The target was a CopG family transcriptional regulator from Bacillales.

Target sequence (possibly a single domain of the protein): MKRITFATPEELIQHCQSEEVSLVVEYRDEVNKQRQVILTGEQLEEAQSYLNFSKSEAYYRKDGLFYEVIAGWK

Starting nanobody, numbered sequentially along the chain: QVQLVESGGGLVQAGGSLRLSCAASGITISDSIMAWYRQDPGKQRALVARIFGPDRTTYDDSVKGRFTISRDNAKNTVHLQMNSLKPEDTAVYYCNALSFEPQEGYWGQGTQVTVSS

Computed backbone of the complex, before any changes:
């Protein structure tokens, strides 16, 4: 799995929108339950809200490769 | 047409084991996020285990160390090995697939697991 780092949430959103990829975010909610959300198109504007949860991890797939997203602003 | 067919559920005594299988057709499981969910009566489905990418796995805390998700890419099949079963593991278990191109989710019809004390 490749890693890709974004310095700001806006860079992440613009990258995923321009590449036409869905962002999968795994996180633990406020009651410590494991959750998943899949953000596509306009939903990508919400990515920061999900990445603010503790132990969040985000991924996308492009051209047969999986990319782990590193939120450089955290 | 995407199909997910679960098998391997049943009745087992506490402390026992079961192995669930999910045979997929119409998608390639190595290109997808594959998961097992459970559903209790009157509740929403909850994640049990997930596998994707180069064998990256995620487990609900209640099953860590007891359950193992795996896949057989040659048979296009996902498994859930369920060991040290407890009565609270009783539920309907669903296979789930998320494809990326197109982005769509698919569900199997579920398989009942019943663990007696």
């Amino acid at each position: 799995m490749k890693r890709i780092t974004f310095a700001t949430p806006e860079e992440l959103i613009q990258h995923c929108q321009s590449e036409e990829v869905s962002l999968v975010v795994e996180y633990r909610d406020e009651v410590n339950k494991q959750r998943q959300v899949i953000l596509t198109g306009e939903q990508l504007e919400e990515a920061q809200s999900y990445l603010n949860f503790s132990k969040s991890e985000a991924y996308y797939r492009k051209d047969g490769l999986f990319y782990e997203v590193i939120a450089g602003w955290k | 047409q995407v199909q997910l067919v679960e098998s391997g559920g049943g009745l087992v005594q506490a402390g026992g084991s079961l192995r669930l299988s999910c045979a997929a057709s119409g998608i390639t499981i190595s290109d997808s996020i594959m998961a097992w969910y459970r559903q209790d009566p009157g509740k929403q489905r909850a994640l049990v285990a997930r596998i994707f990418g180069p064998d990256r796995t995620t487990y609900d805390d209640s099953v860590k160390g007891r359950f193992t998700i795996s896949r057989d890419n040659a048979k296009n099949t996902v498994h859930l090995q369920m060991n040290s079963l407890k009565p609270e593991d009783t539920a309907v278990y669903y296979c789930n697939a998320l494809s990326f191109e197109p982005q769509e989710g698919y569900w199997g019809q579920g398989t009942q697991v019943t663990v007696s004390s």

All structures and binding outcomes described here were computed, and none was measured.

## Design 1

With R56E + L98I, the binder was predicted to hold the target about as firmly as the starting nanobody, which remained the working design. In CDR2, Arg56 had formed a salt bridge to target Glu57 and a hydrogen bond to target Tyr59. Glu56 gave these up and rested against target Met1, while the binder's Arg50 took over the bridge to Glu57. In CDR3, Leu98 had packed against target Ile38, and the β-branched Ile98 also reached target Val24 and Gln36. Gains and losses may have cancelled.

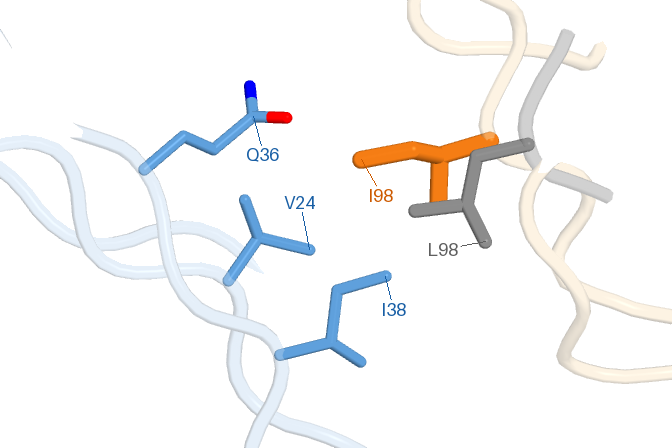
L98I beside target Val24, Gln36 and Ile38, with the old side chain in gray, the new one in orange and target residues in blue. Dashes in these pictures mark polar contacts in a single prediction; the text follows the consensus of the predictions, so the two can differ.

## Design 2

Under I33M + R56D, the modelled interaction was essentially undisturbed in strength, and neither substitution was kept. Ile33 in CDR1 had made a hydrophobic contact with target Val24, and Arg56 had engaged target Glu57 and Tyr59. The variant could not be placed reliably, so the new contacts were unknown and the tie was hard to interpret.

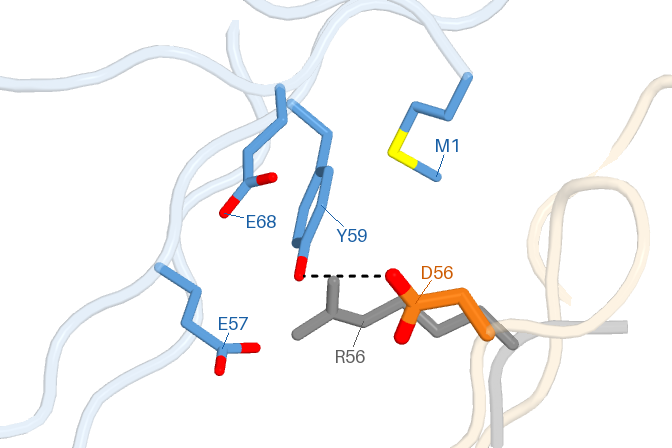
R56D near target Met1, Glu57, Tyr59 and Glu68.

## Design 3

In silico, the R56E + F100L variant's affinity declined relative to the working design, and no dependable pose emerged. The ring of Phe100 in CDR3 had lain against target Val24, Arg61 and Phe66. Since R56E had been tolerated in design 1, suspicion fell on Leu100, which is hydrophobic but lacks a broad aromatic face.

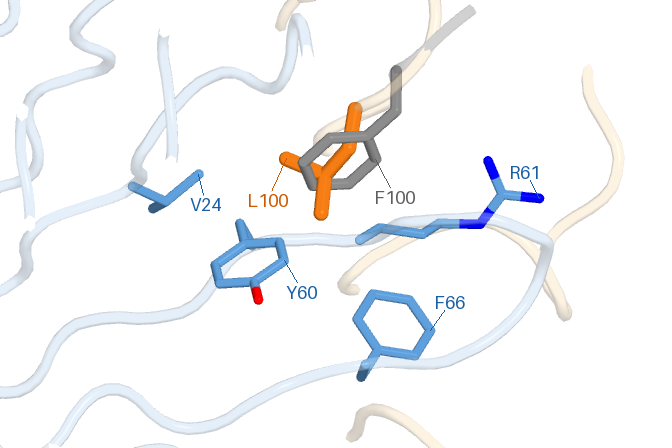
F100L among target Val24, Tyr60, Arg61 and Phe66.

## Design 4

Bearing L98I + P102R + Q103A, all in CDR3, the binder was predicted to bind more strongly and became the working design. Ile98 again extended the packing from target Ile38 to Val24 and Gln36. Gln103 had hydrogen-bonded to target Ser22 and Thr40, whereas Ala103 only grazed them, and neither Pro102 nor Arg102 made a lasting contact. Salt bridges from binder Arg56 to target Glu57 and from binder Asp61 to target Arg28 also disappeared. Broader hydrophobic packing may have outweighed these polar losses, although no substitution could be credited alone.

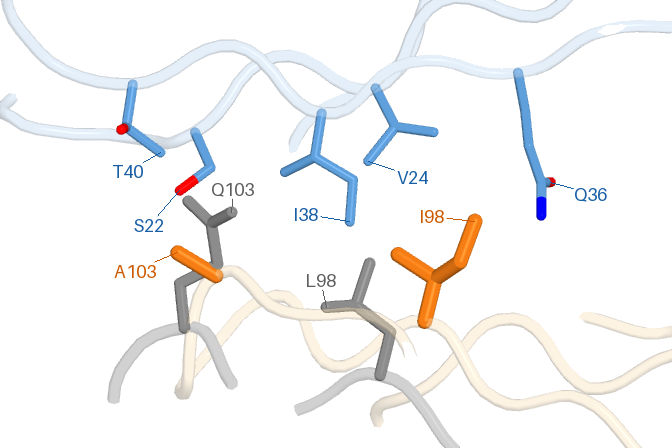
L98I and Q103A with target Ser22, Val24, Gln36, Ile38 and Thr40.

## Design 5

With G53I + P54G, the binder was predicted to hold the target far less firmly, and its position became uncertain. In CDR2, Gly53 had brushed target Met1 and Phe66, and Pro54 had packed against Met1. Glycine permits backbone angles that isoleucine resists, while proline stiffens a turn, so changing both may have distorted the loop.

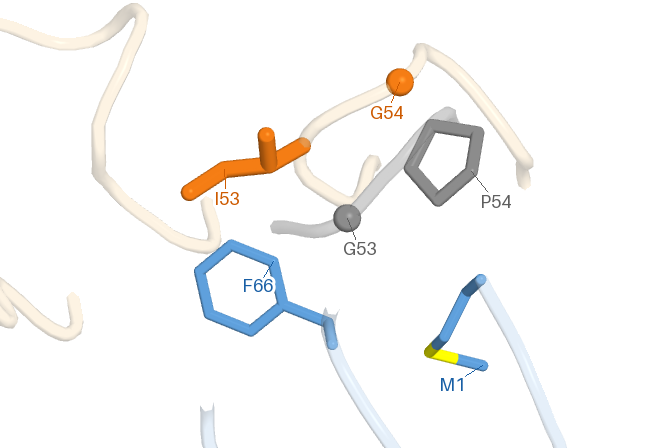
G53I and P54G near target Met1 and Phe66.

## Design 6

Owing to R56D + T58M, the computed interaction was reinforced, and both substitutions were carried forward. In the working design, Arg56 had paired with target Glu68 but also lay near the like charge of target Arg3. The shorter Asp56 avoided both and only skimmed target Met1. Thr58, also in CDR2, had by now no persistent contact, whereas the long, flexible Met58 packed against target Gln34. Binder Ala103 also settled against target Thr40. Added packing and relief of repulsion were both plausible contributors.

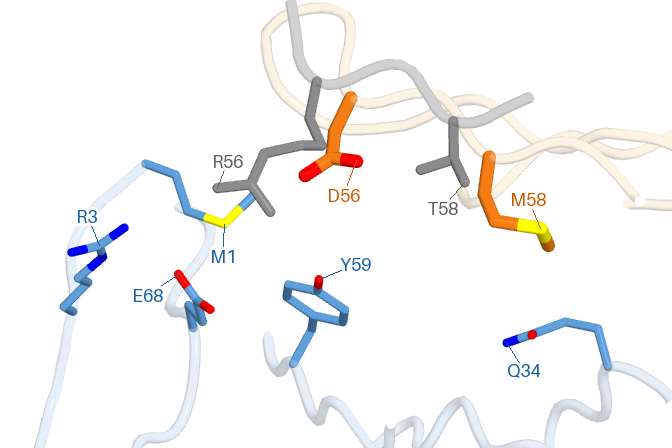
R56D and T58M with target Met1, Arg3, Gln34, Tyr59 and Glu68.

## Design 7

The D31F + G53L + I98K variant's predicted affinity fell far below that of the working design, with no trustworthy pose. Asp31 in CDR1 had formed a salt bridge to target Arg61, which phenylalanine cannot make. Leu53 added bulk where glycine had lain near target Phe66, and Lys98 put a charge where isoleucine had packed against target Gln36 and Ile38. Any of these could have been responsible.

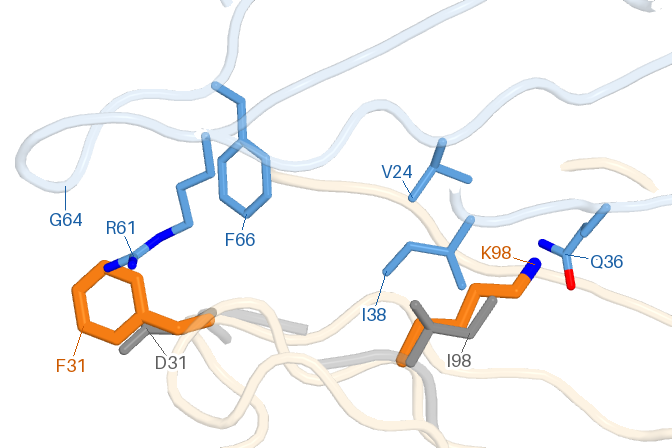
I98K and D31F, overlaid on the earlier pose, with target Val24, Gln36, Ile38, Arg61 and Phe66.

## Design 8

Bearing G53N + P54L, the binder was expected to bind less strongly. Asn53 pressed against target Phe66, which glycine had only brushed, and Leu54 exchanged proline's packing on target Met1 for a glancing contact with target Leu65. The pose shifted: binder Ile33 moved from target Val24 to Phe66, and binder Leu47 and Met58 both left target Gln34. The new contacts apparently did not compensate for those displaced.

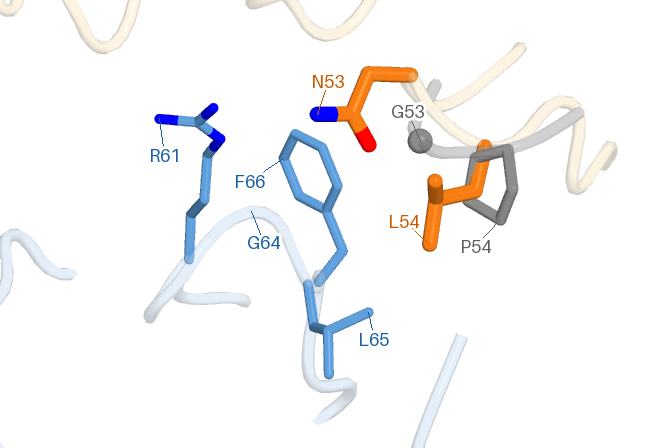
G53N and P54L near target Arg61, Leu65 and Phe66, with the old binder overlaid on the new pose.

## Design 9

With P54I + N96Y, the binder was predicted to hold the target more firmly, and this became the working design. Ile54 lost proline's packing against target Met1, while Tyr96, at the base of CDR3, touched target Gln36 as lightly as asparagine had. These contacts did not explain the gain. Pro54 was evidently replaceable, which pointed to the loss of Gly53 as the likelier problem in designs 5 and 8.

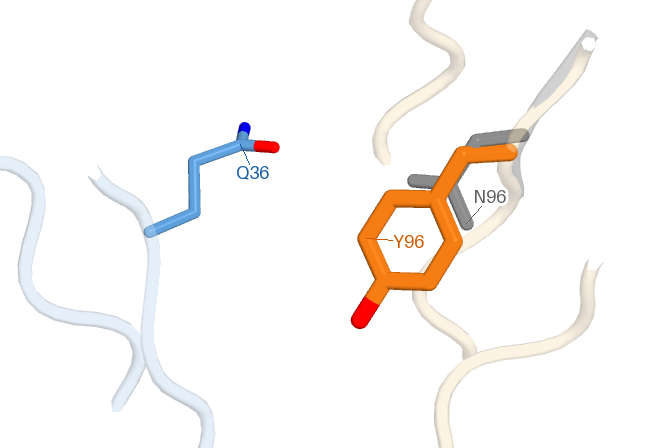
N96Y beside target Gln36.

## Design 10

Under A35T + Y96I, the modelled interaction was severely undermined. Ala35 in CDR1 and Tyr96 had both grazed target Gln36; Ile96 still did, but Thr35 did not. The larger changes lay elsewhere. Binder Ile33 left target Val24 for Tyr59 and Phe66, framework Gln44 lost a hydrogen bond to target Arg35, and framework Leu47 parted from target Gln34. The β-branched replacements may have altered how the nanobody's face sat on the target's strands.

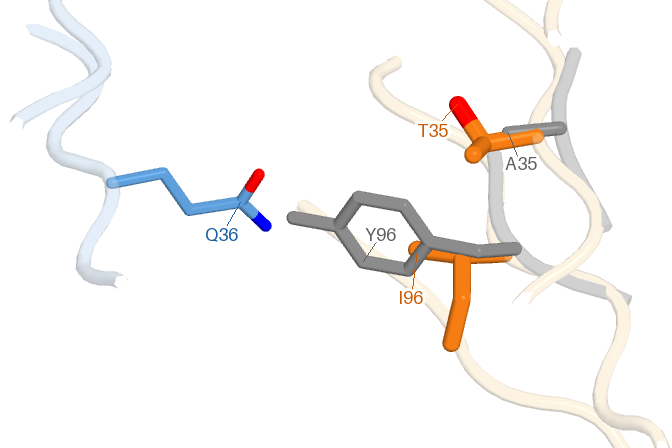
Y96I and A35T around target Gln36, with the old binder overlaid on the new pose.

## Design 11

In silico, the M58S + E104Q variant's affinity declined sharply. Ser58 lost methionine's packing against target Gln34, presumably because it was too short, while Gln104 in CDR3 brushed target Ile38 just as glutamate had. Hydrogen bonds from binder Tyr37 and Gln44 to target Gln36 and Arg35, respectively, also vanished, although binder Arg50 gained a salt bridge to target Glu57. The contacts implicated position 58, but removing the charge at 104 could also have mattered.

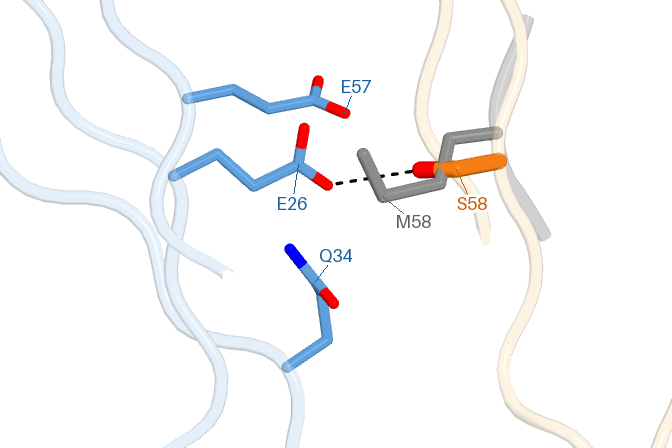
M58S with target Glu26, Gln34 and Glu57.

## Design 12

Bearing G53F + E104L, the binder was predicted to bind far more weakly and could not be positioned with confidence. Gly53 and Glu104 had made only slight contact with target Phe66 and Ile38, respectively. Large hydrophobic side chains might seem to suit such neighbors, but the result again suggested that position 53 needed glycine's small size or backbone freedom. The effect of Leu104 could not be separated.

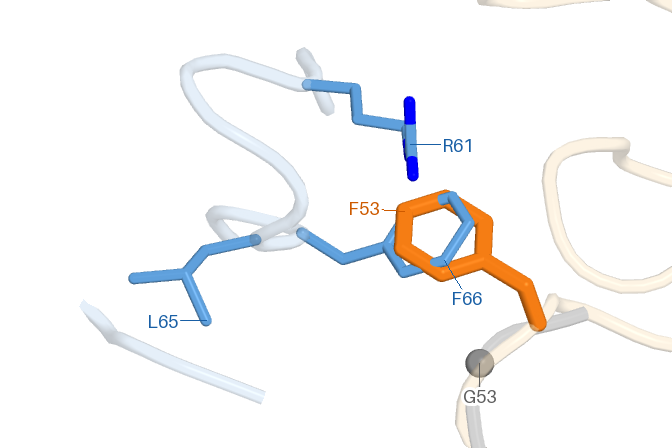
G53F, overlaid on the earlier pose, near target Arg61, Leu65 and Phe66.

## Design 13

With D56N + S99D, the binder was predicted to hold the target more firmly, and the pair entered the working design. Asn56 skimmed target Met1 as aspartate had, and Asp99 in CDR3 lost serine's faint contact with target Ile38. The notable gain was a salt bridge from binder Arg50 to target Glu57. Neutralizing position 56 may have made this acidic part of the target easier to approach, although Asp99 could have contributed indirectly.

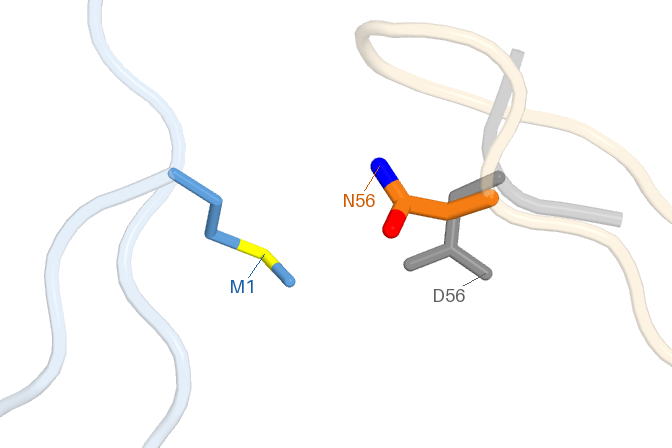
D56N beside target Met1.

## Design 14

Owing to M58Y + F100E + A103Q, the computed interaction was greatly weakened, and the pose was unresolved. Met58 had packed against target Gln34, Ala103 against target Thr40, and Phe100 against target Val24, Tyr60, Arg61 and Phe66. Glutamate could in principle pair with Arg61, but would make a poor partner for the nonpolar surfaces around it. Losing the ring was a likely cause, consistent with design 3, though not an isolated one.

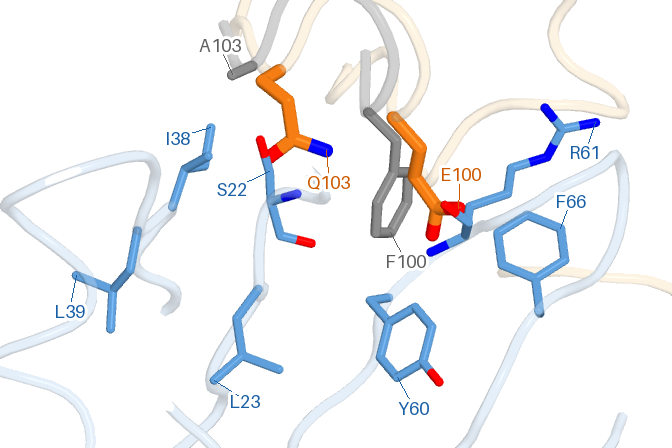
F100E and A103Q, overlaid on the earlier pose, with target Ser22, Ile38, Tyr60, Arg61 and Phe66.

## Design 15

The A35V + R50L variant's predicted affinity dropped steeply, and its contacts could not be assigned. Arg50 in CDR2 had bridged target Glu26 and Glu57, an acidic pair to which leucine offers no countercharge. Val35 also added bulk where alanine had lain near target Gln36, as threonine had in design 10. Either substitution could have been costly.

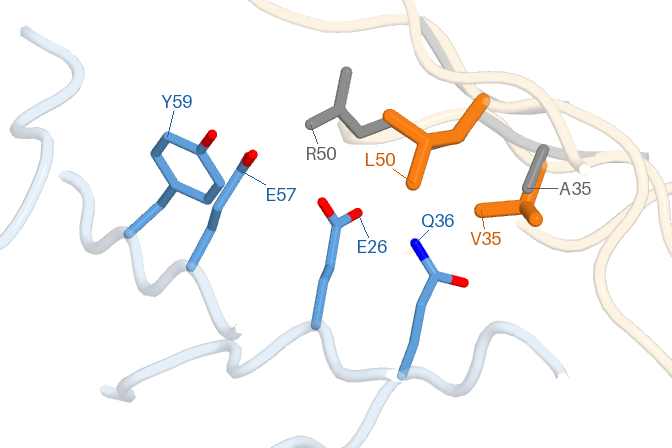
R50L and A35V, overlaid on the earlier pose, with target Glu26, Gln36, Glu57 and Tyr59.

## Design 16

Bearing D31P + S32A in CDR1, the binder was expected to bind much less strongly, with no settled pose. Asp31 had packed against target Arg61 and paired with its charge, whereas Ser32 had only grazed target Phe66. Proline removed the carboxylate and constrained the backbone. Together with design 7, this suggested that the salt bridge was valuable.

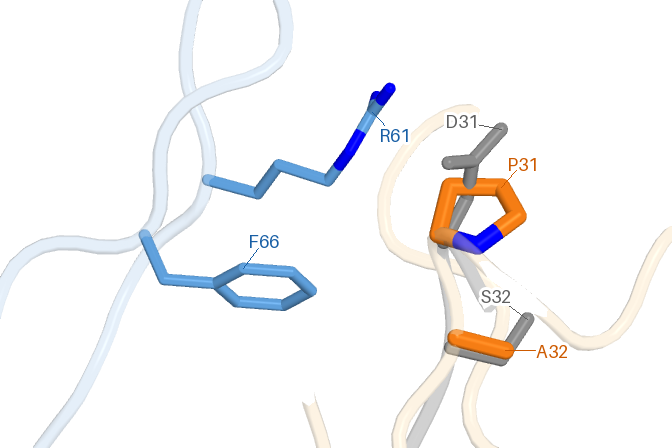
D31P and S32A near target Arg61 and Phe66.

## Design 17

With S30V + I98L, the binder was predicted to hold the target far less firmly. Val30 in CDR1 brushed target Phe66 much as serine had. Leu98 retained the packing against target Val24 and Ile38 but lost Gln36, and binder Arg50 lost its bridge to target Glu57. Isoleucine's shape appeared to fit better, although the tie in design 1 cautioned against attributing the whole decline to position 98.

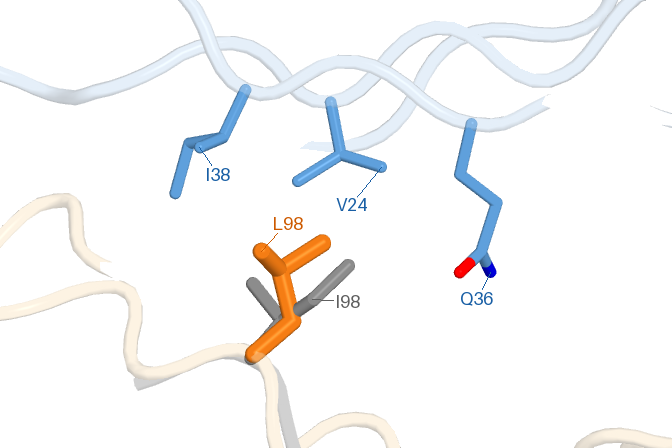
I98L against target Val24, Gln36 and Ile38.

## Design 18

Under N56D + M58N, the modelled interaction was substantially undermined. Asp56 kept the light contact with target Met1 but restored a negative charge. Asn58 scarcely reached target Gln34, against which methionine had packed, and binder Gln44 lost its hydrogen bond to target Arg35. As in design 11, a shorter polar residue at 58 coincided with a loosened framework contact, suggesting that methionine helped seat this side of the binder.

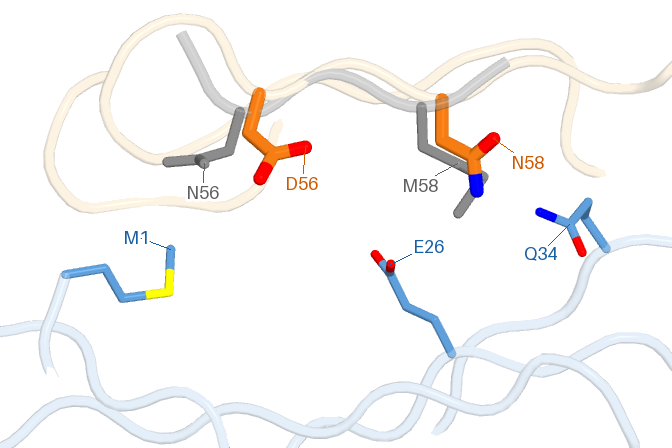
M58N and N56D with target Met1, Glu26 and Gln34.

## The resulting nanobody

Design 13 was the best overall, with a confidently modelled interface and far stronger predicted binding than the starting nanobody. It carried P54I + R56N + T58M + N96Y + L98I + S99D + P102R + Q103A.

Its sequence: QVQLVESGGGLVQAGGSLRLSCAASGITISDSIMAWYRQDPGKQRALVARIFGIDNTMYDDSVKGRFTISRDNAKNTVHLQMNSLKPEDTAVYYCYAIDFERAEGYWGQGTQVTVSS

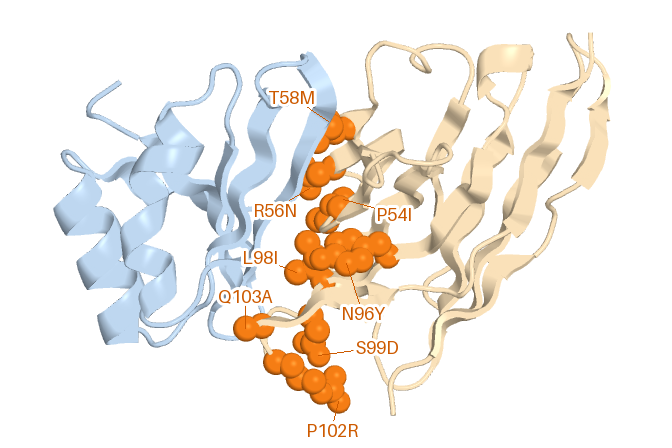
The final complex, with the target in pale blue, the binder in pale orange and side chains that differ from the start as orange spheres.

## What the target favored

The predictions favored a binder that combined nonpolar packing across the target's strands with complementary charges. They favored an aromatic ring at binder position 100 against target Val24, Tyr60, Arg61 and Phe66, isoleucine at 98 across target Val24, Gln36 and Ile38, and a long nonpolar side chain at 58 against target Gln34. Binder Arg50 answered target Glu26 and Glu57, while binder Asp31 answered target Arg61. The binder's Ile33 and Phe52 added hydrophobic contacts, and its framework residues Tyr37, Gln44, Arg45 and Leu47 engaged the target strand from Gln34 to Gln36.

Because substitutions always came in groups, each preference remained an inference. The predictions argued against enlarging binder Gly53 or Ala35, removing the charges at 31 or 50, replacing Phe100, or putting a short polar residue in place of Met58. Positions 54, 56, 102 and 103 were more accommodating, and the best design left Asn56 neutral and Ala103 small.